The binder, a nanobody, covered a patch of an Actinomycetota nicotinamidase made up of a β-strand, the loops and strand residues around it, and one side of a neighbouring helix. All structures and changes in binding described here were predicted computationally, and none was confirmed by measurement.

Target sequence: MAGALIVVDLQNDFTPGEPGGALAVPDGHAIVSRVNELARSERFELVVATRDWHPPDHSQFDEQGGSWPVHCVQATEGAELHPDLDRHVIDVILDKGQHSGSDGYSAFEDTSLAETLRARGVNSVTVVGLATDVCVLNTGRDALREGFHVTVDREGTRGIDLEAGDSERALQELRGLGATIT

Starting binder sequence: EVQLLESGGGEVQPGGSLRLSCAASGFTFSDSIMSWYRQAPGKQREWVSTITPSGSTYYAESVKGRFTISRDNAKNTLYLQMSSLRAEDTAVYYCAKGEAPDIIFKNPDLIGYWGQGTLVTVKP

A model of the two together, with the target as the first chain:
């Protein structure tokens, strides 16, 4: 059966570097080699790269009363995919969180992703990217609710860990909901 | 019936400019994601640029800063303004309609609706 790889939010603002991203995930850049390995493997019918793609006044930003620093603003360098992500193997770019009514924590939130995957005969997804305990977690939850078989590749994710252990709790939650953690 | 008809191709000197148009009919243009692709002789068709119904624009790295995609929903027309043209820009350029408004298809195998193409030649 055909599967898809979903690369969640591997963007400049979510990775450490010089300069570091506005909402850098600890060690987030370390996933790039594993993500490229999976994307190049030819195991997947479809490789999807998602991007947080927020208006500059998005309601989730702290300047607007929300919880997050300004990040991944539309058409800025911070919103670009990480330069070391192999663009040649990406079939689809999906932008999310594009309006204040949508936070974009999940690749399925207010997007055509589920419909697009089903139209291609995809019934399983492998989820990688940033952050384990936020967008990876929410994408995995929604993929399970949409009826997909879900695998999360542990080497291909990194979490924020605002509370110690958040990433591991996120992976265990997904496992408890029926995902395979590899 | 979805119809996409490209025009505006031709020969141009390096560093020159061209504006491509794509006249669209048979669907609700204003609700559709629209893209340009190109195919150089002997190469696979590659993604160039996409514009969403809301007007958000996306570009392949090789054309970023040189090409501008736009749309006129009142005229059902997609445009590509090309500037600073180079020899490697020589290709047949295709207009493409996406199936979903928020999904940018980079893989041409995922596109179901294509125009006939218009040839752009950048002279050596």
């Amino acid at each position: 059966m055909a599967g898809a790889l979903i690369v969640v939010d591997l963007q400049n603002d979510f990775t450490p570097g010089e300069p570091g991203g506005a909402l850098a995930v600890p060690d987030g850049h370390a996933i790039v080699s594993r993500v490229n390995e999976l994307a190049r493997s030819e195991r997947f019918e479809l490789v999807v790269a998602t991007r947080d793609w927020h208006p500059p006044d998005h309601s989730q930003f702290d300047e607007q009363g929300g919880s997050w620093p300004v990040h991944c603003v539309q058409a800025t360098e911070g919103a670009e995919l990480h330069p070391d992500l192999d663009r040649h193997v990406i079939d689809v770019i999906l932008d999310k969180g594009q309006h204040s009514g949508s936070d974009g924590y999940s690749a399925f939130e207010d997007t055509s992703l589920a419909e697009t995957l089903r139209a291609r005969g995809v019934n399983s997804v492998t989820v990688v990217g940033l952050a384990t305990d936020v967008c990876v977690l929410n994408t995995g939850r929604d993929a399970l609710r949409e009826g997909f078989h879900v695998t999360v590749d542990r080497e291909g994710t990194r979490g924020i860990d605002l509370e110690a252990g958040d990433s591991e709790r996120a992976l265990q939650e997904l496992r408890g909901l029926g995902a395979t953690i590899t | 019936e979805v119809q996409l008809l490209e025009s505006g191709g031709g020969e141009v000197q390096p560093g020159g400019s061209l504006r491509l148009s794509c006249a669209a009919s048979g669907f609700t243009f204003s609700d559709s994601i629209m893209s340009w692709y190109r195919q150089a002789p002997g190469k696979q068709r590659e993604w160039v640029s996409t514009i969403t119904p809301s007007g958000s624009t996306y570009y392949a790295e090789s054309v970023k800063g040189r090409f501008t995609i736009s749309r006129d929903n009142a005229k059902n027309t997609l445009y590509l303004q090309m500037s600073s043209l180079r020899a490697e820009d020589t290709a047949v350029y295709y207009c493409a309609k996406g199936e979903a408004p928020d999904i940018i298809f980079k893989n041409p195998d995922l596109i179901g609706y294509w125009g006939q193409g218009t040839l752009v030649t950048v002279k050596p």

Numbering runs sequentially along each chain rather than by an antibody scheme. In the starting design, binder CDR3 residues Asp102 to Asn107 lay along target residues Asp91 to Leu94 and reached the helix at Ser112 and Thr116. Binder Leu110 rested against target Leu46 and Arg120, while Tyr58 of CDR2 met target Arg51 and Asp95. Each trial edited the best binder so far, termed the template.

## Trial 1: D102S

With D102S in place, the binder was predicted to bind worse. Asp102 had touched target Leu94 and Thr111 and hydrogen-bonded to the backbone and side chain of Ser112. The variant could not be placed reliably; serine may be too short to make both bonds.

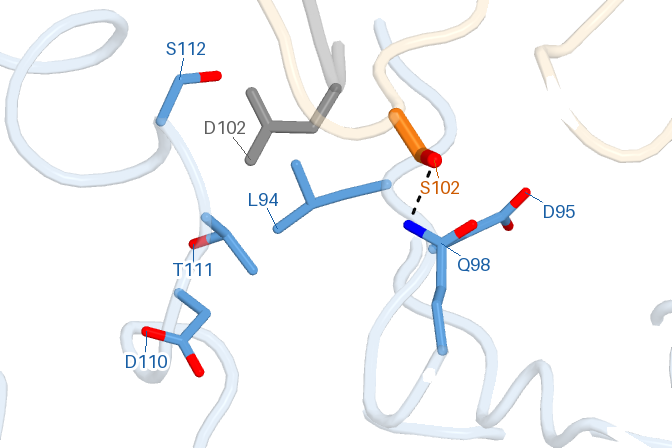
D102S, with the old side chain in gray, the new one in orange, and target residues including Leu94, Thr111 and Ser112 in blue. Each close-up shows one of several predicted models, with close polar atoms joined by dashes; some don't hold up in repeat predictions, and the text doesn't count them.

## Trial 2: I104N

In the I104N variant, the computed association was weaker than in the template. Ile104 had met target Ile93 through both a backbone hydrogen bond and nonpolar contact. No dependable binding mode emerged, and a polar amide probably made a poor partner for that hydrophobic residue.

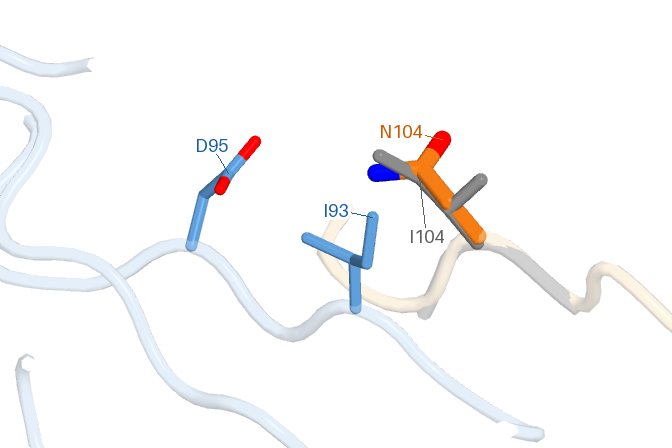
I104N beside target Ile93 and Asp95.

## Trial 3: I104V

The I104V variant was predicted to gain affinity and became the template. Valine kept both interactions with target Ile93. Elsewhere, binder Ile103 gained contact with target Ser112, and binder Tyr58 lost its packing against Arg51. The smaller side chain, still hydrophobic and β-branched, may have let the loop settle more comfortably.

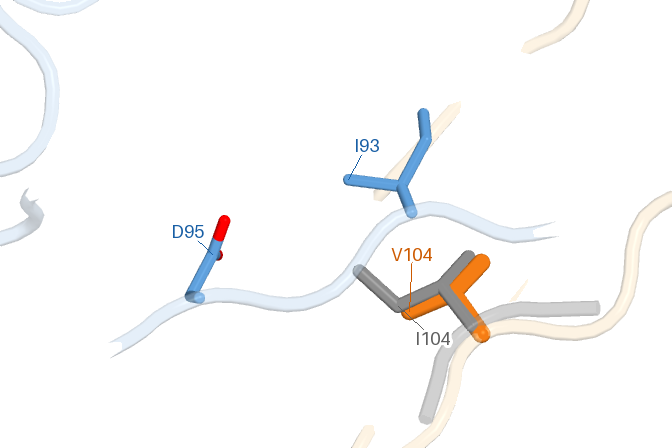
I104V beside target Ile93 and Asp95.

## Trial 4: N107F

N107F greatly weakened predicted binding. Asn107 had lain against target Asp91, with hydrogen bonds to its backbone and side chain. The variant's position was uncertain, but a phenyl ring cannot donate a hydrogen bond and probably suited the carboxylate poorly.

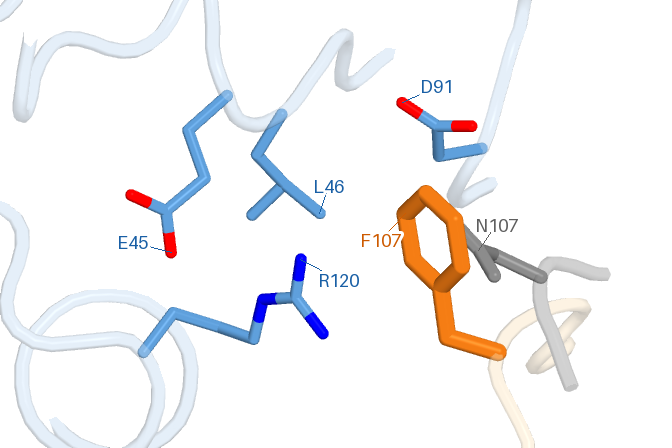
N107F near target Leu46, Asp91 and Arg120.

## Trial 5: D102N

In the D102N variant, the binder's modelled hold was much weaker, and no trustworthy complex was obtained. Asparagine resembles aspartate in shape, which suggested that the hydrogen bonds to target Ser112 depended on a charged acceptor.

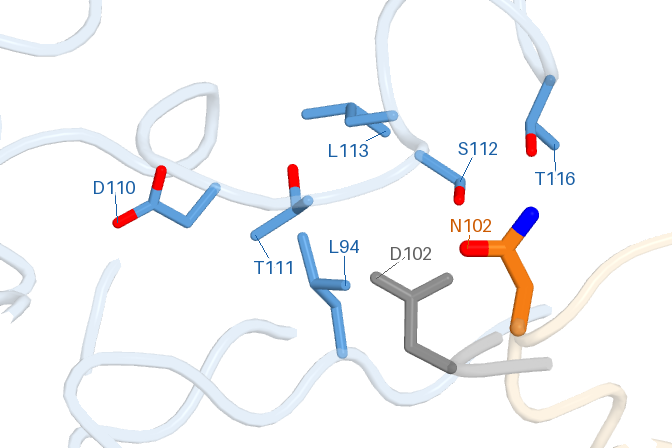
D102N laid onto the template's pose, near target Thr111, Ser112 and Leu113.

## Trial 6: Y58V

The predicted outcome of Y58V for target engagement was a large loss. Tyr58 had leaned on target Asp95 and hydrogen-bonded to it. The variant's placement was unresolved; valine presumably lacked both the reach and the hydroxyl for that interaction.

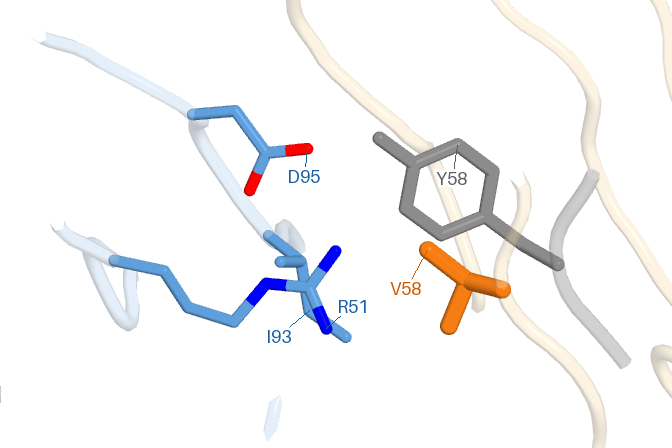
Y58V near target Arg51, Ile93 and Asp95.

## Trial 7: D102L

With D102L in place, the binder was expected to bind far worse, and it adopted no well-defined orientation. Leucine branches as aspartate does, but its side chain offers no hydrogen-bond partner for target Ser112, a likely cause of the loss.

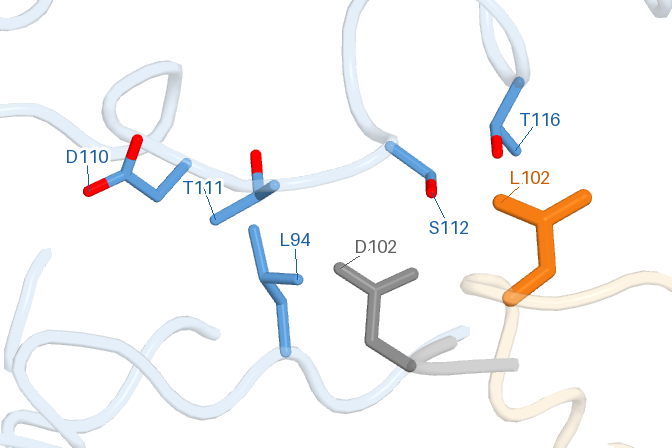
D102L laid onto the template's pose, near target Leu94, Thr111 and Ser112.

## Trial 8: L110I

In the L110I variant, the computed association was weaker than in the template. Leucine had touched target Leu46 and Arg120, whereas isoleucine reached only Arg120. Branching closer to the backbone may have fitted this site less well.

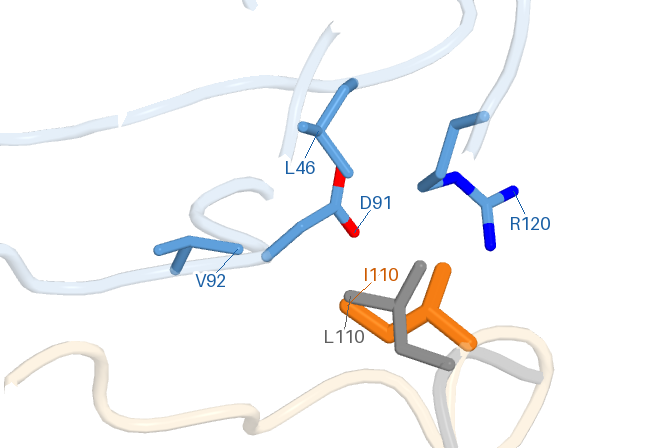
L110I among target Leu46, Asp91, Val92 and Arg120.

## Trial 9: P101T

The P101T variant was predicted to lose much of its affinity and could not be positioned with certainty. Pro101 had only grazed target Ser112, so its contacts did not explain the result. Its ring may instead have shaped the loop leading into binder Asp102.

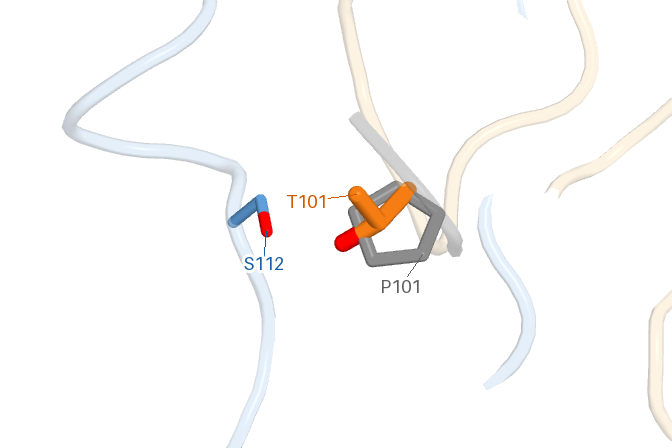
P101T beside target Ser112.

## Trial 10: D102Y

D102Y sharply weakened modelled binding and left the complex ill-defined. The bulky ring probably could not fit where aspartate had nestled against target Thr111 and Ser112, or reproduce its hydrogen bonds.

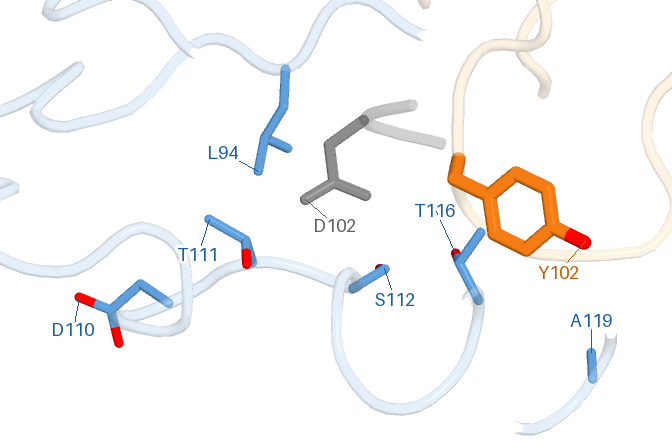
D102Y laid onto the template's pose, near target Thr111, Ser112 and Thr116.

## Trial 11: D102S

With D102S, now on the template carrying Val104, the binder's predicted hold was much weaker. Again no reliable arrangement was found. As in trial 1, a small hydroxyl appeared unable to replace the carboxylate at target Ser112.

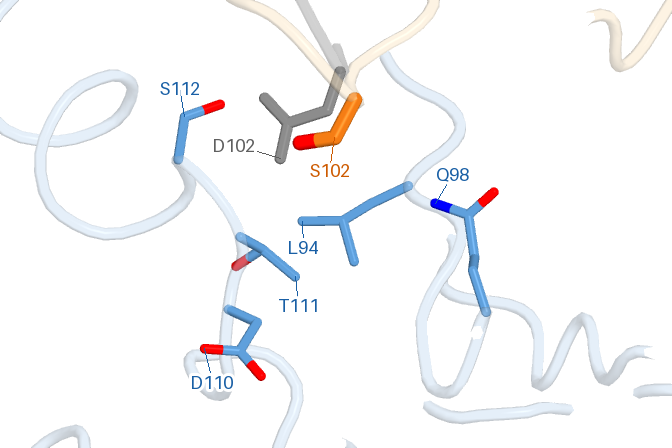
D102S near target Leu94, Thr111 and Ser112.

## Trial 12: K106I

The computed outcome of K106I for target engagement was a large improvement, and the edit was carried forward. Lysine had hydrogen-bonded to the backbone of target Arg87 and touched Ile93. Isoleucine gave up those contacts, kept the backbone pairing with target Asp91 and packed against that residue. Binder Tyr58 and Leu110 also gained contact with target Arg51 and Asp91, respectively. A β-branched residue may have steadied the extended backbone needed for pairing.

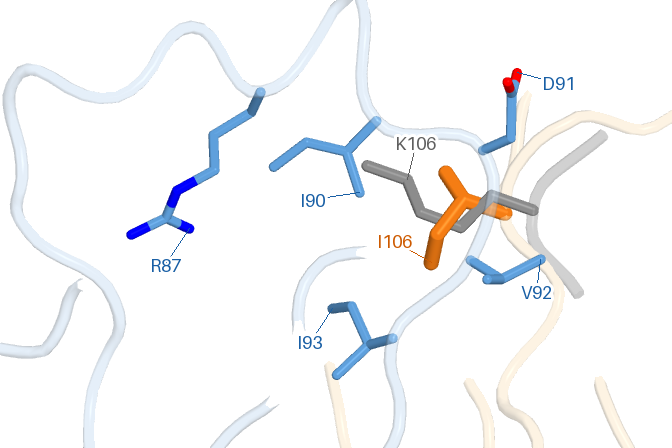
K106I near target Arg87, Asp91 and Ile93.

## Trial 13: N107P

With N107P in place, the binder was predicted to bind far worse. Proline still touched target Asp91 but lost asparagine's hydrogen bonds to it. Binder Ile106 also lost its backbone bond to Asp91, and Phe105 left target Val92 and Thr116, although binder Asp102 gained a backbone bond to Asp95. Lacking an amide hydrogen, proline probably unfastened this end of the pairing.

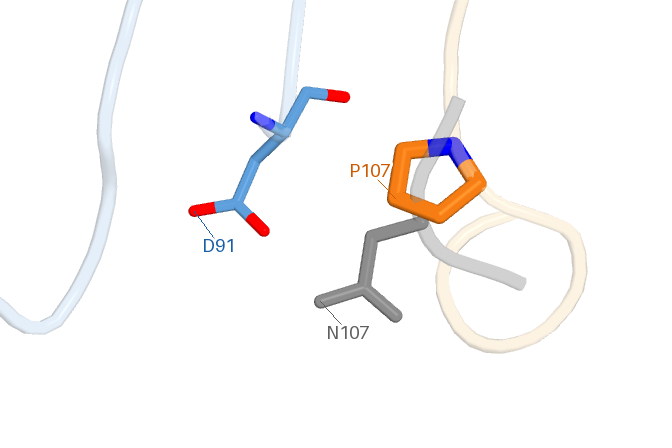
N107P beside target Asp91.

## Trial 14: I103K

In the I103K variant, the modelled association was much weaker than in the template. Lysine retained contact with target Val92 and Leu94 and exchanged Ser112 for Thr116, to which it hydrogen-bonded. Binder Phe105 lost contact with Thr116, while binder Asp102 gained a backbone bond to target Asp95. The cost of placing a charge against hydrophobic residues likely outweighed the new bonds.

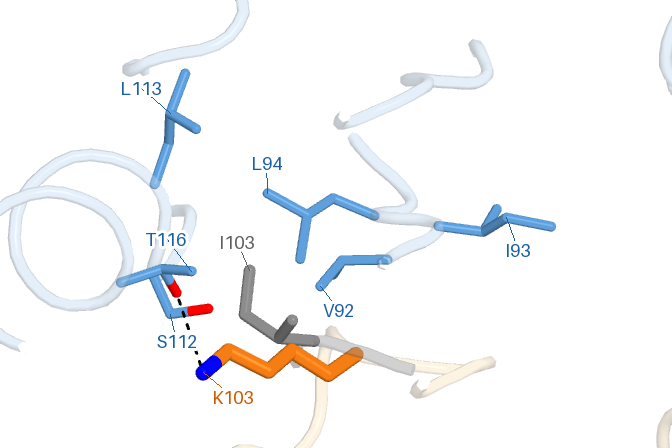
I103K among target Val92, Leu94, Ser112 and Thr116.

## Trial 15: L110H

The L110H variant was predicted to keep roughly the template's affinity and was not adopted. Histidine touched target Asp91 but lost leucine's contacts with Leu46 and Arg120, including a backbone hydrogen bond to the latter. Binder Ile103 replaced Phe105 against target Thr116, and binder Tyr58 lost a hydrogen bond to Arg51. The contacts did not explain why these losses were tolerated.

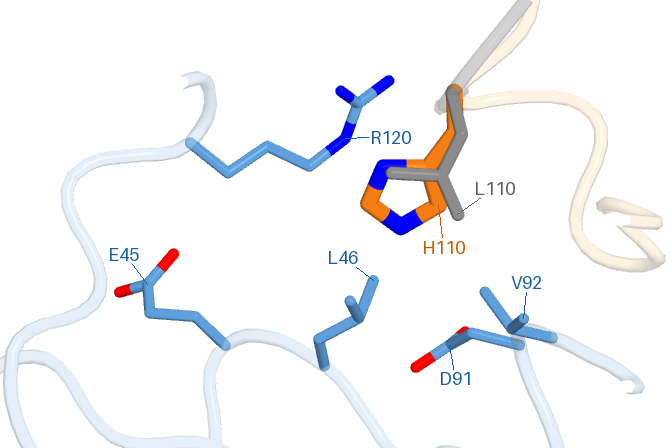
L110H among target Leu46, Asp91 and Arg120.

## Trial 16: F105P

F105P improved predicted binding and entered the template. Phenylalanine had covered target Val92 and Thr116, whereas proline only brushed Asp91. Binder Ile103 took up contact with Thr116, and Ile106 with Val92, although Ile103 left target Leu94 and Tyr58 left target Arg51. Proline may have stiffened the loop in a shape that let its neighbours do the packing.

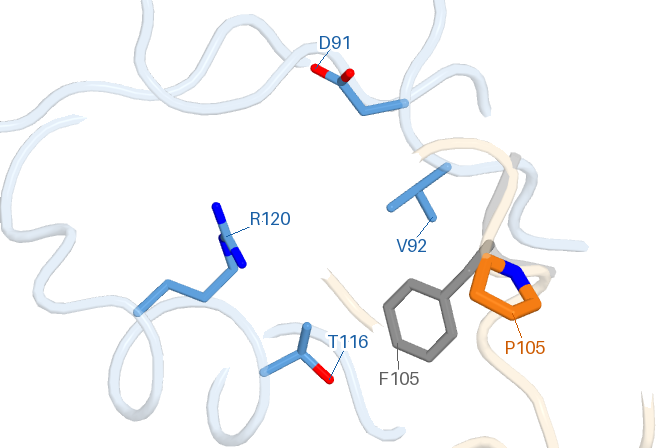
F105P near target Asp91, Val92 and Thr116.

## Trial 17: L110Y

In the L110Y variant, the binder's computed hold was much weaker. Tyrosine kept leucine's partners, added target Val92 and hydrogen-bonded to the backbone of Glu45. Binder Ile106 lost contact with Val92, Ile103 shifted from target Ser112 to Leu94, and Tyr58 regained target Arg51. The contacts gave no clear cause, though the larger ring may have displaced the loop.

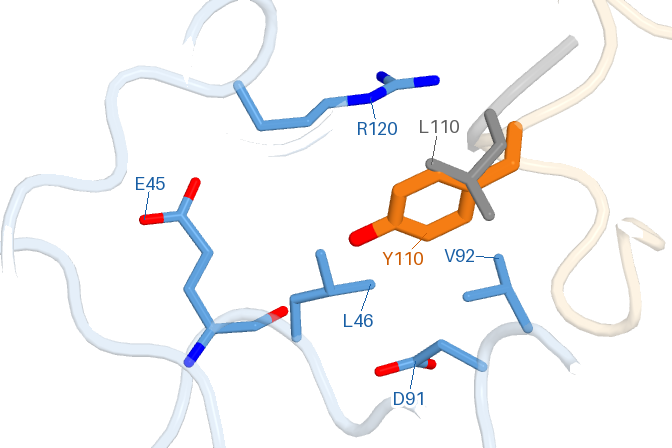
L110Y among target Glu45, Leu46, Val92 and Arg120.

## Trial 18: I106W

The predicted outcome of I106W for target engagement was a large loss. Ile106 had paired with the backbone of target Asp91 and lain across Asp91, Val92 and Ile93. The variant had no credible placement, and tryptophan was probably too bulky to preserve this close approach.

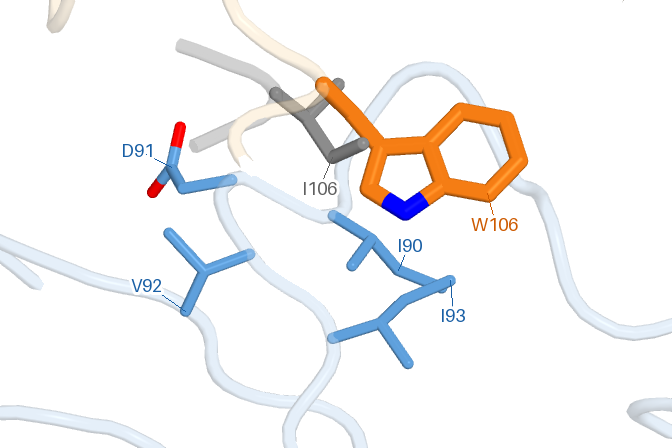
I106W beside target Ile90, Asp91, Val92 and Ile93.

## Resulting design and target preferences

The best design came from trial 16 and carried I104V, F105P and K106I. It was predicted to bind far better than the starting design, with a confidently modelled interface.

Final binder sequence: EVQLLESGGGEVQPGGSLRLSCAASGFTFSDSIMSWYRQAPGKQREWVSTITPSGSTYYAESVKGRFTISRDNAKNTLYLQMSSLRAEDTAVYYCAKGEAPDIVPINPDLIGYWGQGTLVTVKP

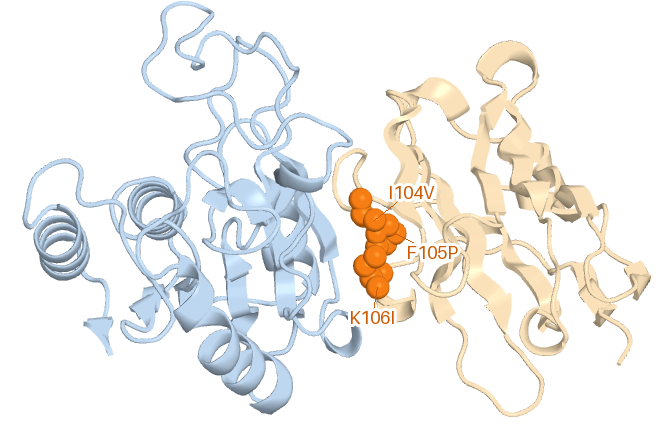
The final complex, with the target in pale blue, the binder in pale orange and side chains that differ from the start as orange spheres.

The predictions favoured a CDR3 that paired like a strand with the target, through backbone hydrogen bonds from binder position 104 to target Ile93 and from positions 106 and 107 to target Asp91. Compact, β-branched hydrophobic residues suited this stretch: isoleucine at 103 and 106, and valine at 104. Proline was favoured at 101 and 105, probably for loop shape.

Polar anchors flanked this core: binder Asp102 at target Ser112, Asn107 at target Asp91 and Tyr58 at target Asp95. The backbone of binder Asp109 also bonded to target Arg120, though that position was never edited. At binder position 110, leucine and histidine fared about equally, and isoleucine and tyrosine worse.

The predictions argued against replacing the polar anchors, especially Asp102, where even asparagine was poorly tolerated. They also disfavoured lysine at 103, asparagine at 104, proline at 107 and large aromatic rings at 102, 106, 107 or 110.